The target is a DUF2977 domain-containing protein from Staphylococcus.

Target sequence: MQILVKDKYIVSYAQVGGVKDGIDIDGTTIPNDFFDSFEPNKYLYVNGIVISNEDYKENTGVYTPSNVELQMASTQMQLTKTAVQLHATQKELANMVLEDSKKDERIQILEQQQASTLLEIAKLKGGK

Starting binder sequence: SDEEKRRTAALIIQEILSLTSELAEVIVEIKETDDPEEKRELKAEAARINNRIANAYAQLLMVLIGGDADKLANTRRFFKRIGEALLAGV

Predicted complex (target, then binder):
Amino acid sequence: MQILVKDKYIVSYAQVGGVKDGIDIDGTTIPNDFFDSFEPNKYLYVNGIVISNEDYKENTGVYTPSNVELQMASTQMQLTKTAVQLHATQKELANMVLEDSKKDERIQILEQQQASTLLEIAKLKGGK
Amino acid sequence: SDEEKRRTAALIIQEILSLTSELAEVIVEIKETDDPEEKRELKAEAARINNRIANAYAQLLMVLIGGDADKLANTRRFFKRIGEALLAGV
């Protein structure tokens, strides 16, 4: 993986494709929470080691997205909503298949009970 | 080269799709969970996945359009906030 370092601060990382002017690092030497908790400037690159920035303050600055960023964000929101619906539908389908299988088992049991009852009736008729 | 950019972008898009599928799975679990402790843990997992998605979009745009470190950070923050808004509605 590569990281982009600006004056000891890690401002970006790439797991795929690299980053311009990036530094190659061994992912096994980074904090366990790095990928999950990463924010620009939240981590430092000091003496070949990635450490936490204890003075980190969240950036609240104003940013106006470009039209491309707005379109990609809209696409990601639609993708996420569609993926949620797909996953929910797939789970519902699986449940319906399981319930149908249970109905088949109950029908088979009832058919066996009916056969036993008819056989018992036939025995009573034959025995007089 | 443009061919290398397309190849790298395709890999990042695959990463985004995989992460989005994971996020969707967690969102479904959040909706099905009544236990407040379990729901809180699932929301934290969703937030962690969203953080990775935001980084992937920033890398994707850097590959396709370019930009400096400040642009990367701002793009990443924008996508993170968009995902947070989506998760707040769950």
């Amino acid at each position: 993986m590569q990281i982009l370092v600006k004056d000891k601060y890690i401002v970006s990382y790439a797991q795929v494709g690299g980053v311009k002017d990036g530094i190659d690092i061994d992912g096994t030497t980074i904090p366990n929470d790095f990928f999950d908790s990463f924010e620009p400037n939240k981590y430092l690159y000091v003496n070949g080691i990635v450490i936490s920035n204890e003075d980190y303050k969240e950036n609240t600055g104003v940013y106006t997205p470009s039209n491309v960023e707005l379109q990609m964000a809209s696409t990601q929101m639609q993708l996420t909503k569609t993926a949620v619906q797909l996953h929910a539908t797939q789970k519902e389908l699986a449940n319906m298949v399981l319930e149908d299988s249970k109905k088949d088992e109950r029908i088979q049991i009832l058919e066996q009970q009916q056969a036993s009852t008819l056989l018992e009736i036939a025995k009573l008729k034959g025995g007089k | 080269s443009d061919e290398e950019k397309r190849r790298t972008a395709a890999l990042i898009i695959q990463e985004i799709l995989s992460l989005t599928s994971e996020l969707a799975e967690v969102i479904v679990e959040i909706k099905e969970t009544d236990d407040p402790e379990e729901k809180r843990e699932l929301k934290a997992e969703a937030a962690r996945i969203n953080n990775r998605i935001a980084n992937a979009y920033a890398q994707l745009l850097m590959v396709l359009i370019g930009g400096d470190a400040d642009k990367l950070a701002n793009t990443r923050r924008f996508f993170k906030r968009i995902g947070e808004a989506l998760l707040a509605g769950v």

All structures and effects on binding described here are computer predictions, not measurements.

## Mutant 1: Ile12Ala and Ile82Leu

In the starting binder, the first baseline, Ile12 (helix 1) touches target Val16, and Ile82 (helix 3) lies against target Ala73 and Met77. Replacing both leaves computed binding about the same, so the baseline stays. Ala12 has no stable contact, while Leu82 keeps its partners and adds target Gln76. The Ile12 contact may be dispensable, although a loss there could be masked by a gain at position 82.

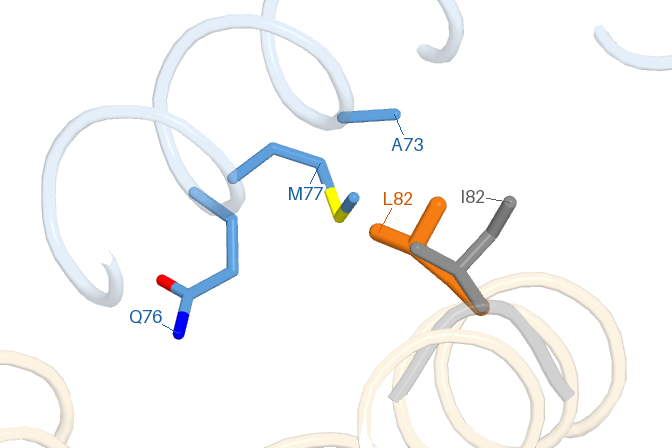
Ile82Leu beside target Ala73, Gln76 and Met77, with the old side chain in gray, the new one in orange and target residues in blue. Each close-up shows one of several predicted models, with close polar atoms joined by dashes; the text counts only contacts that most of the models share.

## Mutant 2: Arg52Gln and Asn55Ala

On binder helix 2, Arg52 rests on target Phe35 and forms a salt bridge with target Asp36, while Asn55 hydrogen-bonds to target Tyr13. The changes are predicted to be tolerated, without displacing the baseline. Gln52 only grazes the target, and Ala55 touches Tyr13 without the hydrogen bonds. These polar links may contribute little net energy, perhaps because water competes for them.

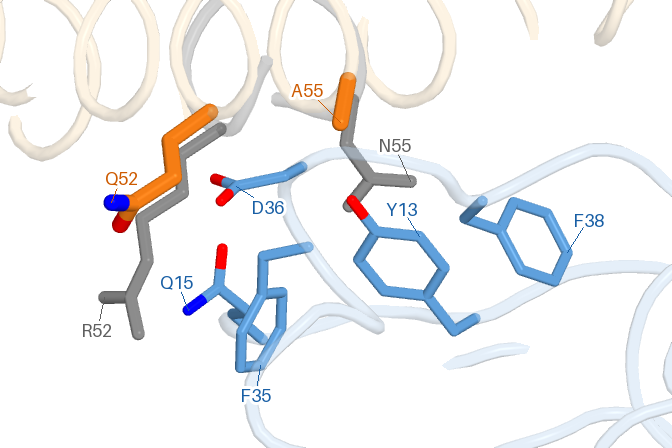
Arg52Gln and Asn55Ala with target Tyr13, Gln15, Phe35, Asp36 and Phe38.

## Mutant 3: Tyr57Trp and Ile82Val

Binder Tyr57 (helix 2) lies across target Met72 and Gln76 and hydrogen-bonds to the latter, and Ile82 meets target Ala73 and Met77. The mutant is predicted to bind much like the baseline, which is retained. Trp57 preserves the tyrosine's interactions and reaches target Thr75, and Val82 keeps the isoleucine's partners. Both sites appear to allow some variation in size.

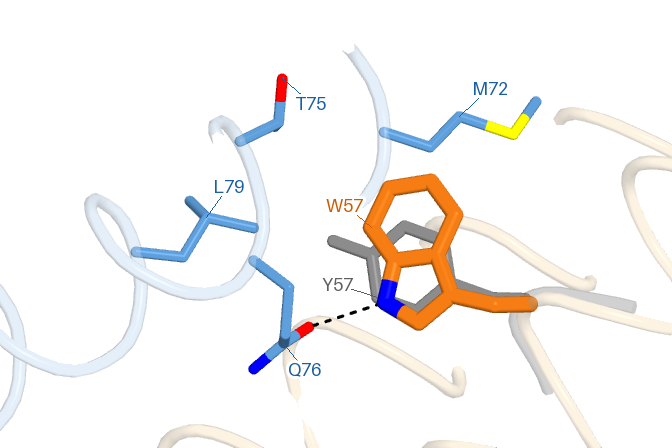
Tyr57Trp with target Met72, Thr75, Gln76 and Leu79.

## Mutant 4: Leu72Met and Arg76His

In binder helix 3, Leu72 touches target Ser12. Binder Arg76 contacts the target loop from Phe38 to Pro40, with a hydrogen bond to the Phe38 backbone and a salt bridge to Glu39. Computed binding goes up, and this mutant becomes the baseline.

Binder Met72 extends to target Leu4, while His76 gives up the polar links but stays against target Phe38 and Pro40. Elsewhere, binder Asn55 gains a hydrogen bond to target Ser12. A compact ring may suit the nonpolar loop residues, or methionine may fit the target strands better, but the two effects cannot be separated.

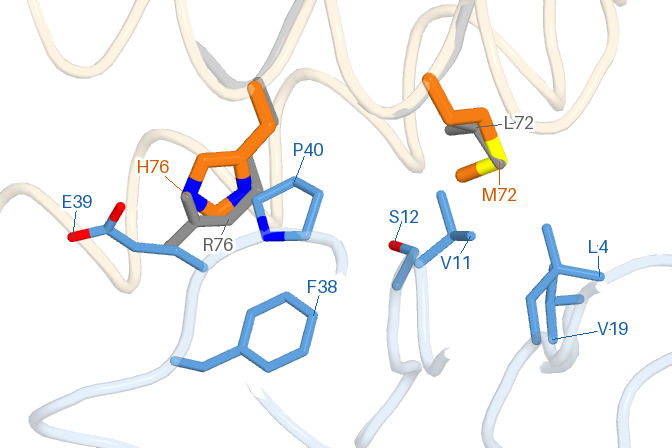
Arg76His and Leu72Met with target Leu4, Val11, Ser12, Val19, Phe38, Glu39 and Pro40.

## Mutant 5: Glu15Leu and Thr75Ser

Binder Glu15 (helix 1) skims target Gln15 and Val16, and Thr75 (helix 3) hydrogen-bonds to target Glu69. Predicted binding hardly moves, and neither change is kept. Leu15 remains marginal to the interface, while Ser75 preserves the hydrogen bond, suggesting that threonine's methyl group is not needed.

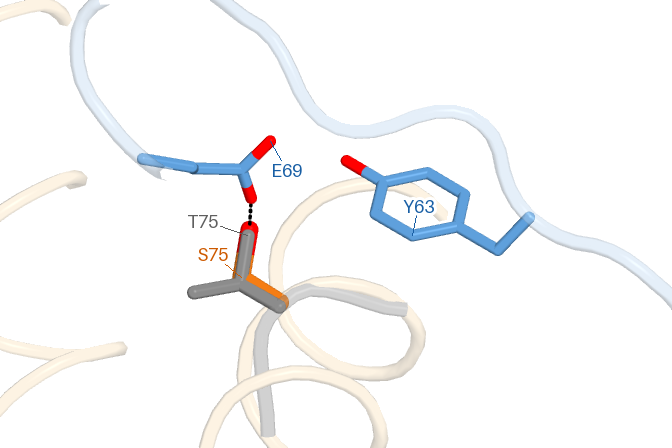
Thr75Ser with target Tyr63 and Glu69.

## Mutant 6: Tyr57Trp and Lys71Gln

Binder Tyr57 sits on target Met72 and Gln76, while Lys71 (helix 3) forms a hydrogen bond with target Tyr63 and a salt bridge with target Glu69. This pairing is expected neither to help nor to hurt, so the baseline holds. Trp57 again reproduces the tyrosine's contacts, but Gln71 finds no steady partner. The lysine's charge therefore seems nonessential.

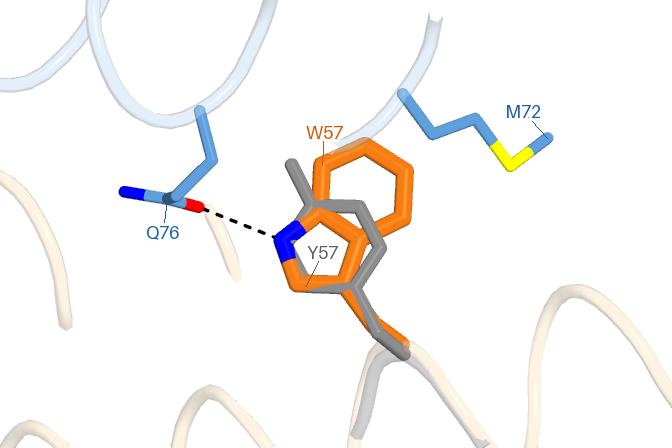
Tyr57Trp with target Met72 and Gln76.

## Mutant 7: Leu60Phe and Leu61Arg

Both leucines, on binder helix 2, touch target Met72, and Leu61 also meets target Glu69. Computed binding stays level and the baseline is unchanged. Phe60 keeps the methionine contact. Arg61 forms a salt bridge with target Glu69, but binder Lys71 loses its own, so the mutant may simply exchange one charged partner for another.

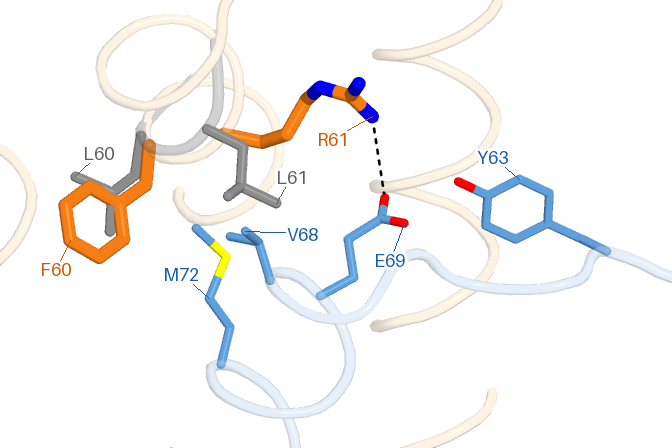
Leu61Arg and Leu60Phe with target Tyr63, Val68, Glu69 and Met72.

## Mutant 8: Arg48Tyr and Ile53Phe

On binder helix 2, Arg48 forms a salt bridge with target Asp36, and Ile53 lightly brushes target Gln76. The aromatic replacements are predicted to be tolerated but bring no advantage, and are dropped. Tyr48 lies against Asp36 without the charge pairing, and Phe53 makes fuller contact with Gln76. Aromatic surface may earn little against such polar partners.

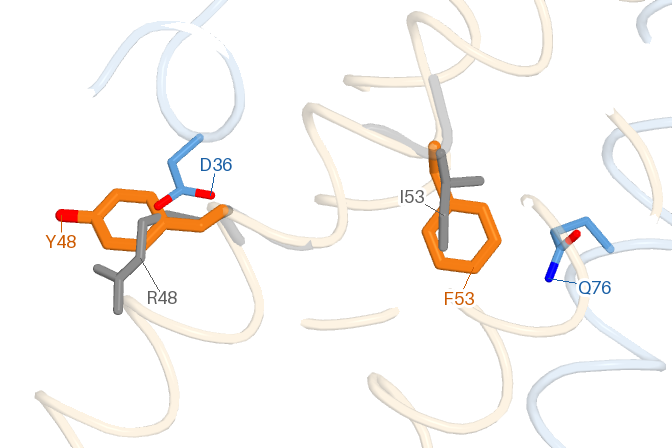
Arg48Tyr and Ile53Phe with target Asp36 and Gln76.

## Mutant 9: Glu25Asp and Leu86Phe

Binder Glu25 (helix 1) has only a faint contact with target His87, while Leu86 (helix 3) rests on target Met77 and Thr80. With predicted binding essentially unaltered, the baseline stands. Asp25 hydrogen-bonds to His87, and Phe86 additionally reaches target Lys81. However, binder Ser21 loses its backbone hydrogen bond to the same histidine, which may offset these gains.

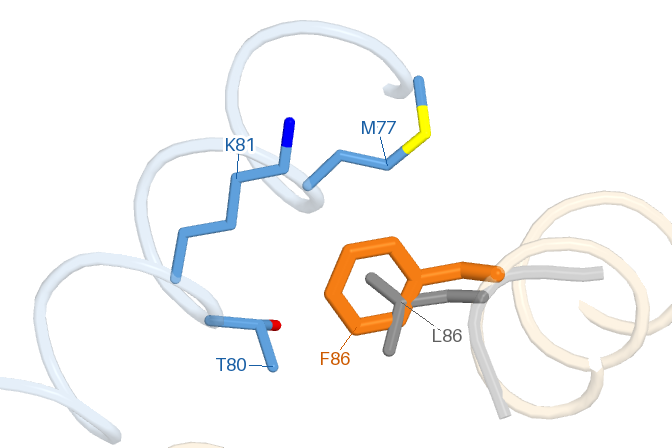
Leu86Phe with target Met77, Thr80 and Lys81.

## Mutant 10: Ala24Val and Phe78Met

Binder Ala24 (helix 1) sits against target Ala83, Val84 and His87, and Phe78 (helix 3) spans target Tyr63, Pro65, Glu69 and Ala73. The mutant is predicted to bind worse and is discarded.

Met78 no longer reaches target Tyr63 or Ala73. Val24 keeps its partners, but nearby binder Leu17, Thr20 and Ser21 lose contacts along the target helix. The branched valine may push the helices apart, and methionine may fill its site less well than a flat ring. Either change, or both, could be responsible.

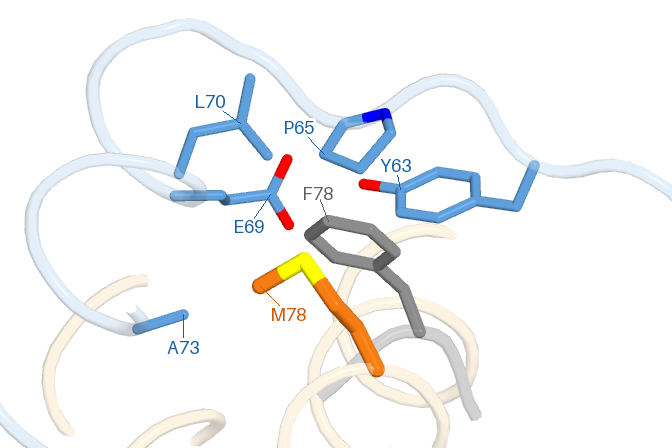
Phe78Met with target Tyr63, Pro65, Glu69, Leu70 and Ala73.

## Mutant 11: Leu60Met and Leu61Ser

Binder Leu60 and Leu61 both contact target Met72, with Leu61 also against target Glu69. No appreciable shift in computed binding follows, and the leucines are retained. Met60 maintains the nonpolar contact, while Ser61 leaves the target methionine and hydrogen-bonds to Glu69. As with arginine earlier, position 61 seems able to trade nonpolar contact for a polar link.

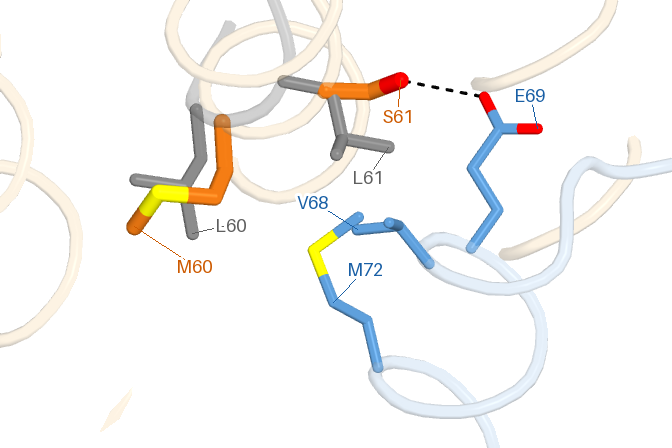
Leu61Ser and Leu60Met with target Val68, Glu69 and Met72.

## Mutant 12: Leu11Gln and Asp70Ser

Binder Leu11 (helix 1) touches target Val16, and Asp70 (helix 3) forms a salt bridge with target Lys6. The changes are predicted to be neutral and are not carried forward. Neither new side chain holds a stable contact. Binder Lys5, however, gains a backbone hydrogen bond to target Gly18 and a salt bridge to target Asp24, which may compensate.

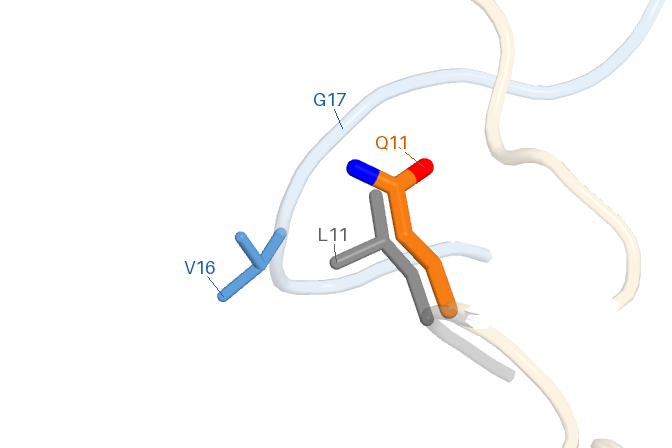
Leu11Gln with target Val16 and Gly17.

## Mutant 13: Arg48Lys and Met72Ile

Binder Arg48 pairs with target Asp36, and binder Met72 lies on target Leu4 and Ser12. Together the changes are predicted to be advantageous, and both enter the baseline.

Lys48 still touches Asp36 but lacks the salt bridge, and Ile72 only skims target Leu4, Val11 and Ser12. Binder Met62 gains contact with target Val19, while binder Glu84 comes near the like-charged target Glu58. These contacts do not explain the improvement, and neither change can be credited alone.

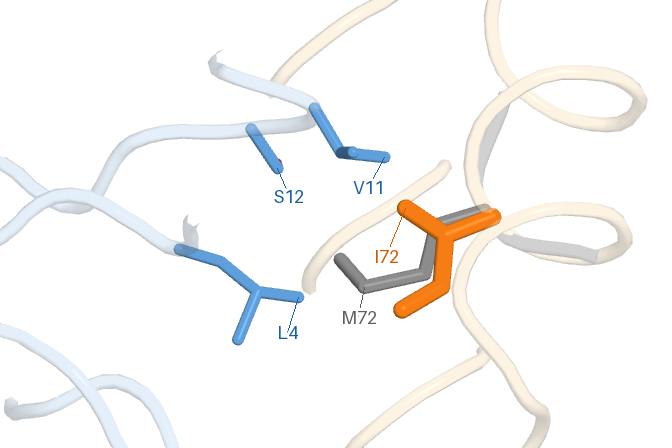
Met72Ile with target Leu4, Val11 and Ser12.

## Mutant 14: Ala69Tyr

Ala69, in binder helix 3, touches target Lys6 and Val11. With tyrosine here, the design is predicted to bind about as well as before, so alanine stays. The ring keeps both partners and extends to target Leu4 and Val5. There appears to be room for bulk beside these strands, but no clear reward for it.

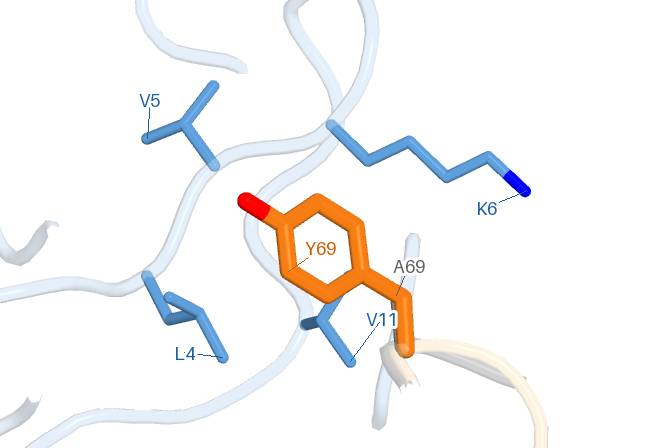
Ala69Tyr with target Leu4, Val5, Lys6 and Val11.

## Mutant 15: Ile12Arg

In the current baseline, binder Ile12 makes only glancing contact with target Val16. Arginine is expected to help, and the mutant becomes the new baseline. Arg12 hydrogen-bonds to the backbone of target Val16, although binder Met62 loses contact with target Val19. The gain belongs to this single change, probably because a long hydrogen-bond donor can engage the loop backbone in a way that isoleucine and alanine cannot.

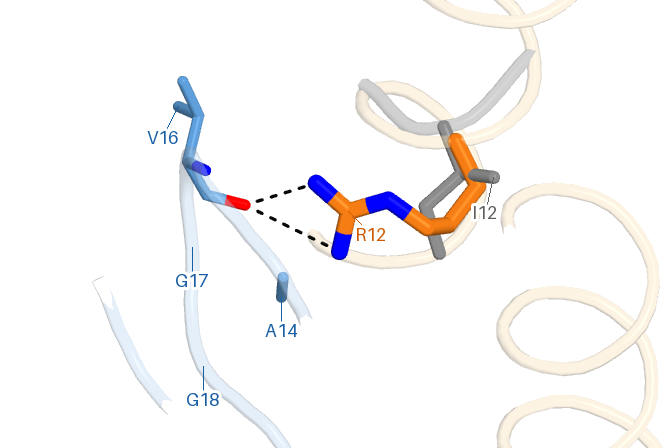
Ile12Arg with target Ala14, Val16, Gly17 and Gly18.

## Mutant 16: Thr8Asp and Ile65Tyr

Binder Thr8 (helix 1) grazes target Gly18, and Ile65 (helix 2) has no consistent partner in this baseline. Computed binding remains similar, and neither change is adopted. Asp8 makes no lasting contact, while Tyr65 reaches target Val68. Both positions are probably too peripheral to matter much.

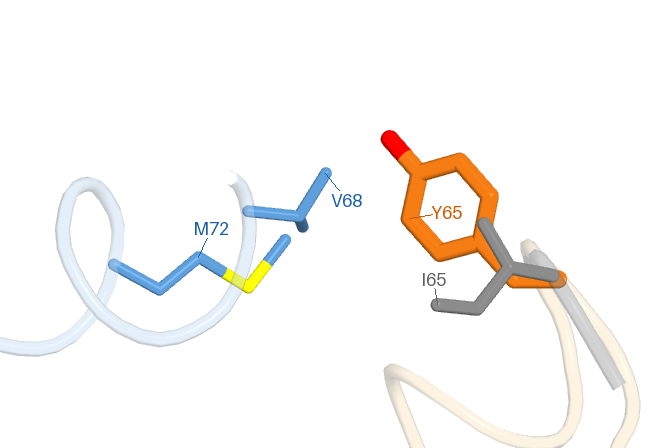
Ile65Tyr with target Val68 and Met72.

## Mutant 17: Ile65Tyr and Lys71Gln

Binder Ile65 lacks a steady contact, whereas Lys71 links to target Tyr63 and Glu69. The combination is predicted to be tolerated, with no gain over the baseline, which remains in place. Tyr65 again meets target Val68, and this time Gln71 hydrogen-bonds to both of the lysine's partners. Similar outcomes with and without those bonds suggest that position 71 contributes little.

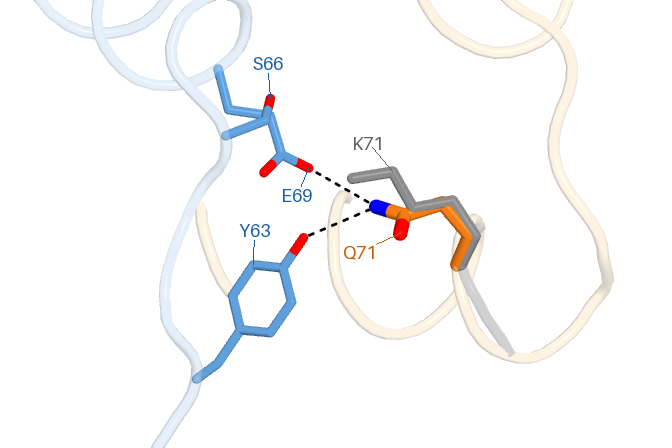
Lys71Gln with target Tyr63, Ser66 and Glu69.

## Overall best design

Mutant 15 is the best design and is predicted to bind far better than the start, with a confidently modelled interface. It carries Ile12Arg, Arg48Lys, Leu72Ile (by way of methionine) and Arg76His.

Final binder sequence: SDEEKRRTAALRIQEILSLTSELAEVIVEIKETDDPEEKRELKAEAAKINNRIANAYAQLLMVLIGGDADKIANTHRFFKRIGEALLAGV

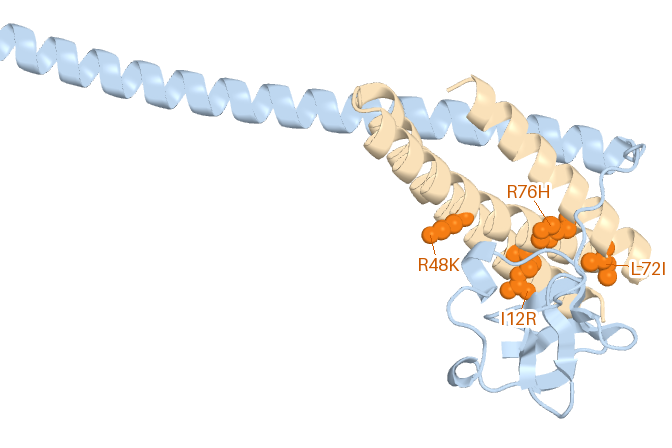
The final complex, with the target in pale blue, the binder in pale orange and side chains that differ from the start as orange spheres.

## What the predictions favor

The modelled interface rests on largely nonpolar contact along the target helix from Glu69 to Lys91. Binder Leu17, Thr20, Ala24, Ile27, Val28, Tyr57, Leu60, Phe78, Phe79, Ile82 and Leu86 line this surface, though several were never varied. The predictions favor keeping a small residue at binder position 24 and an aromatic ring at 78, since replacing them together is predicted to hurt. Position 57 accepts tyrosine or tryptophan, and positions 60, 82 and 86 accept other hydrophobic side chains.

The predicted gains arise at the target's loops and strands. The clearest preference is for arginine at binder position 12, donating a hydrogen bond to the backbone of target Val16. Histidine at 76 against target Phe38 and Pro40, isoleucine at 72 beside target Val11, and lysine at 48 near target Asp36 are also favored, though each was tested only as part of a pair.

Salt bridges and contact area are poor guides here. Charge pairs with target Lys6, Asp36, Glu39 and Glu69 can be lost without a net predicted cost, and larger rings at binder positions 53, 65, 69 and 86 add contact without improving computed binding. The predictions thus favor preserving the close fit along the helix and engaging the loops, while avoiding reliance on added bulk or charge pairing alone.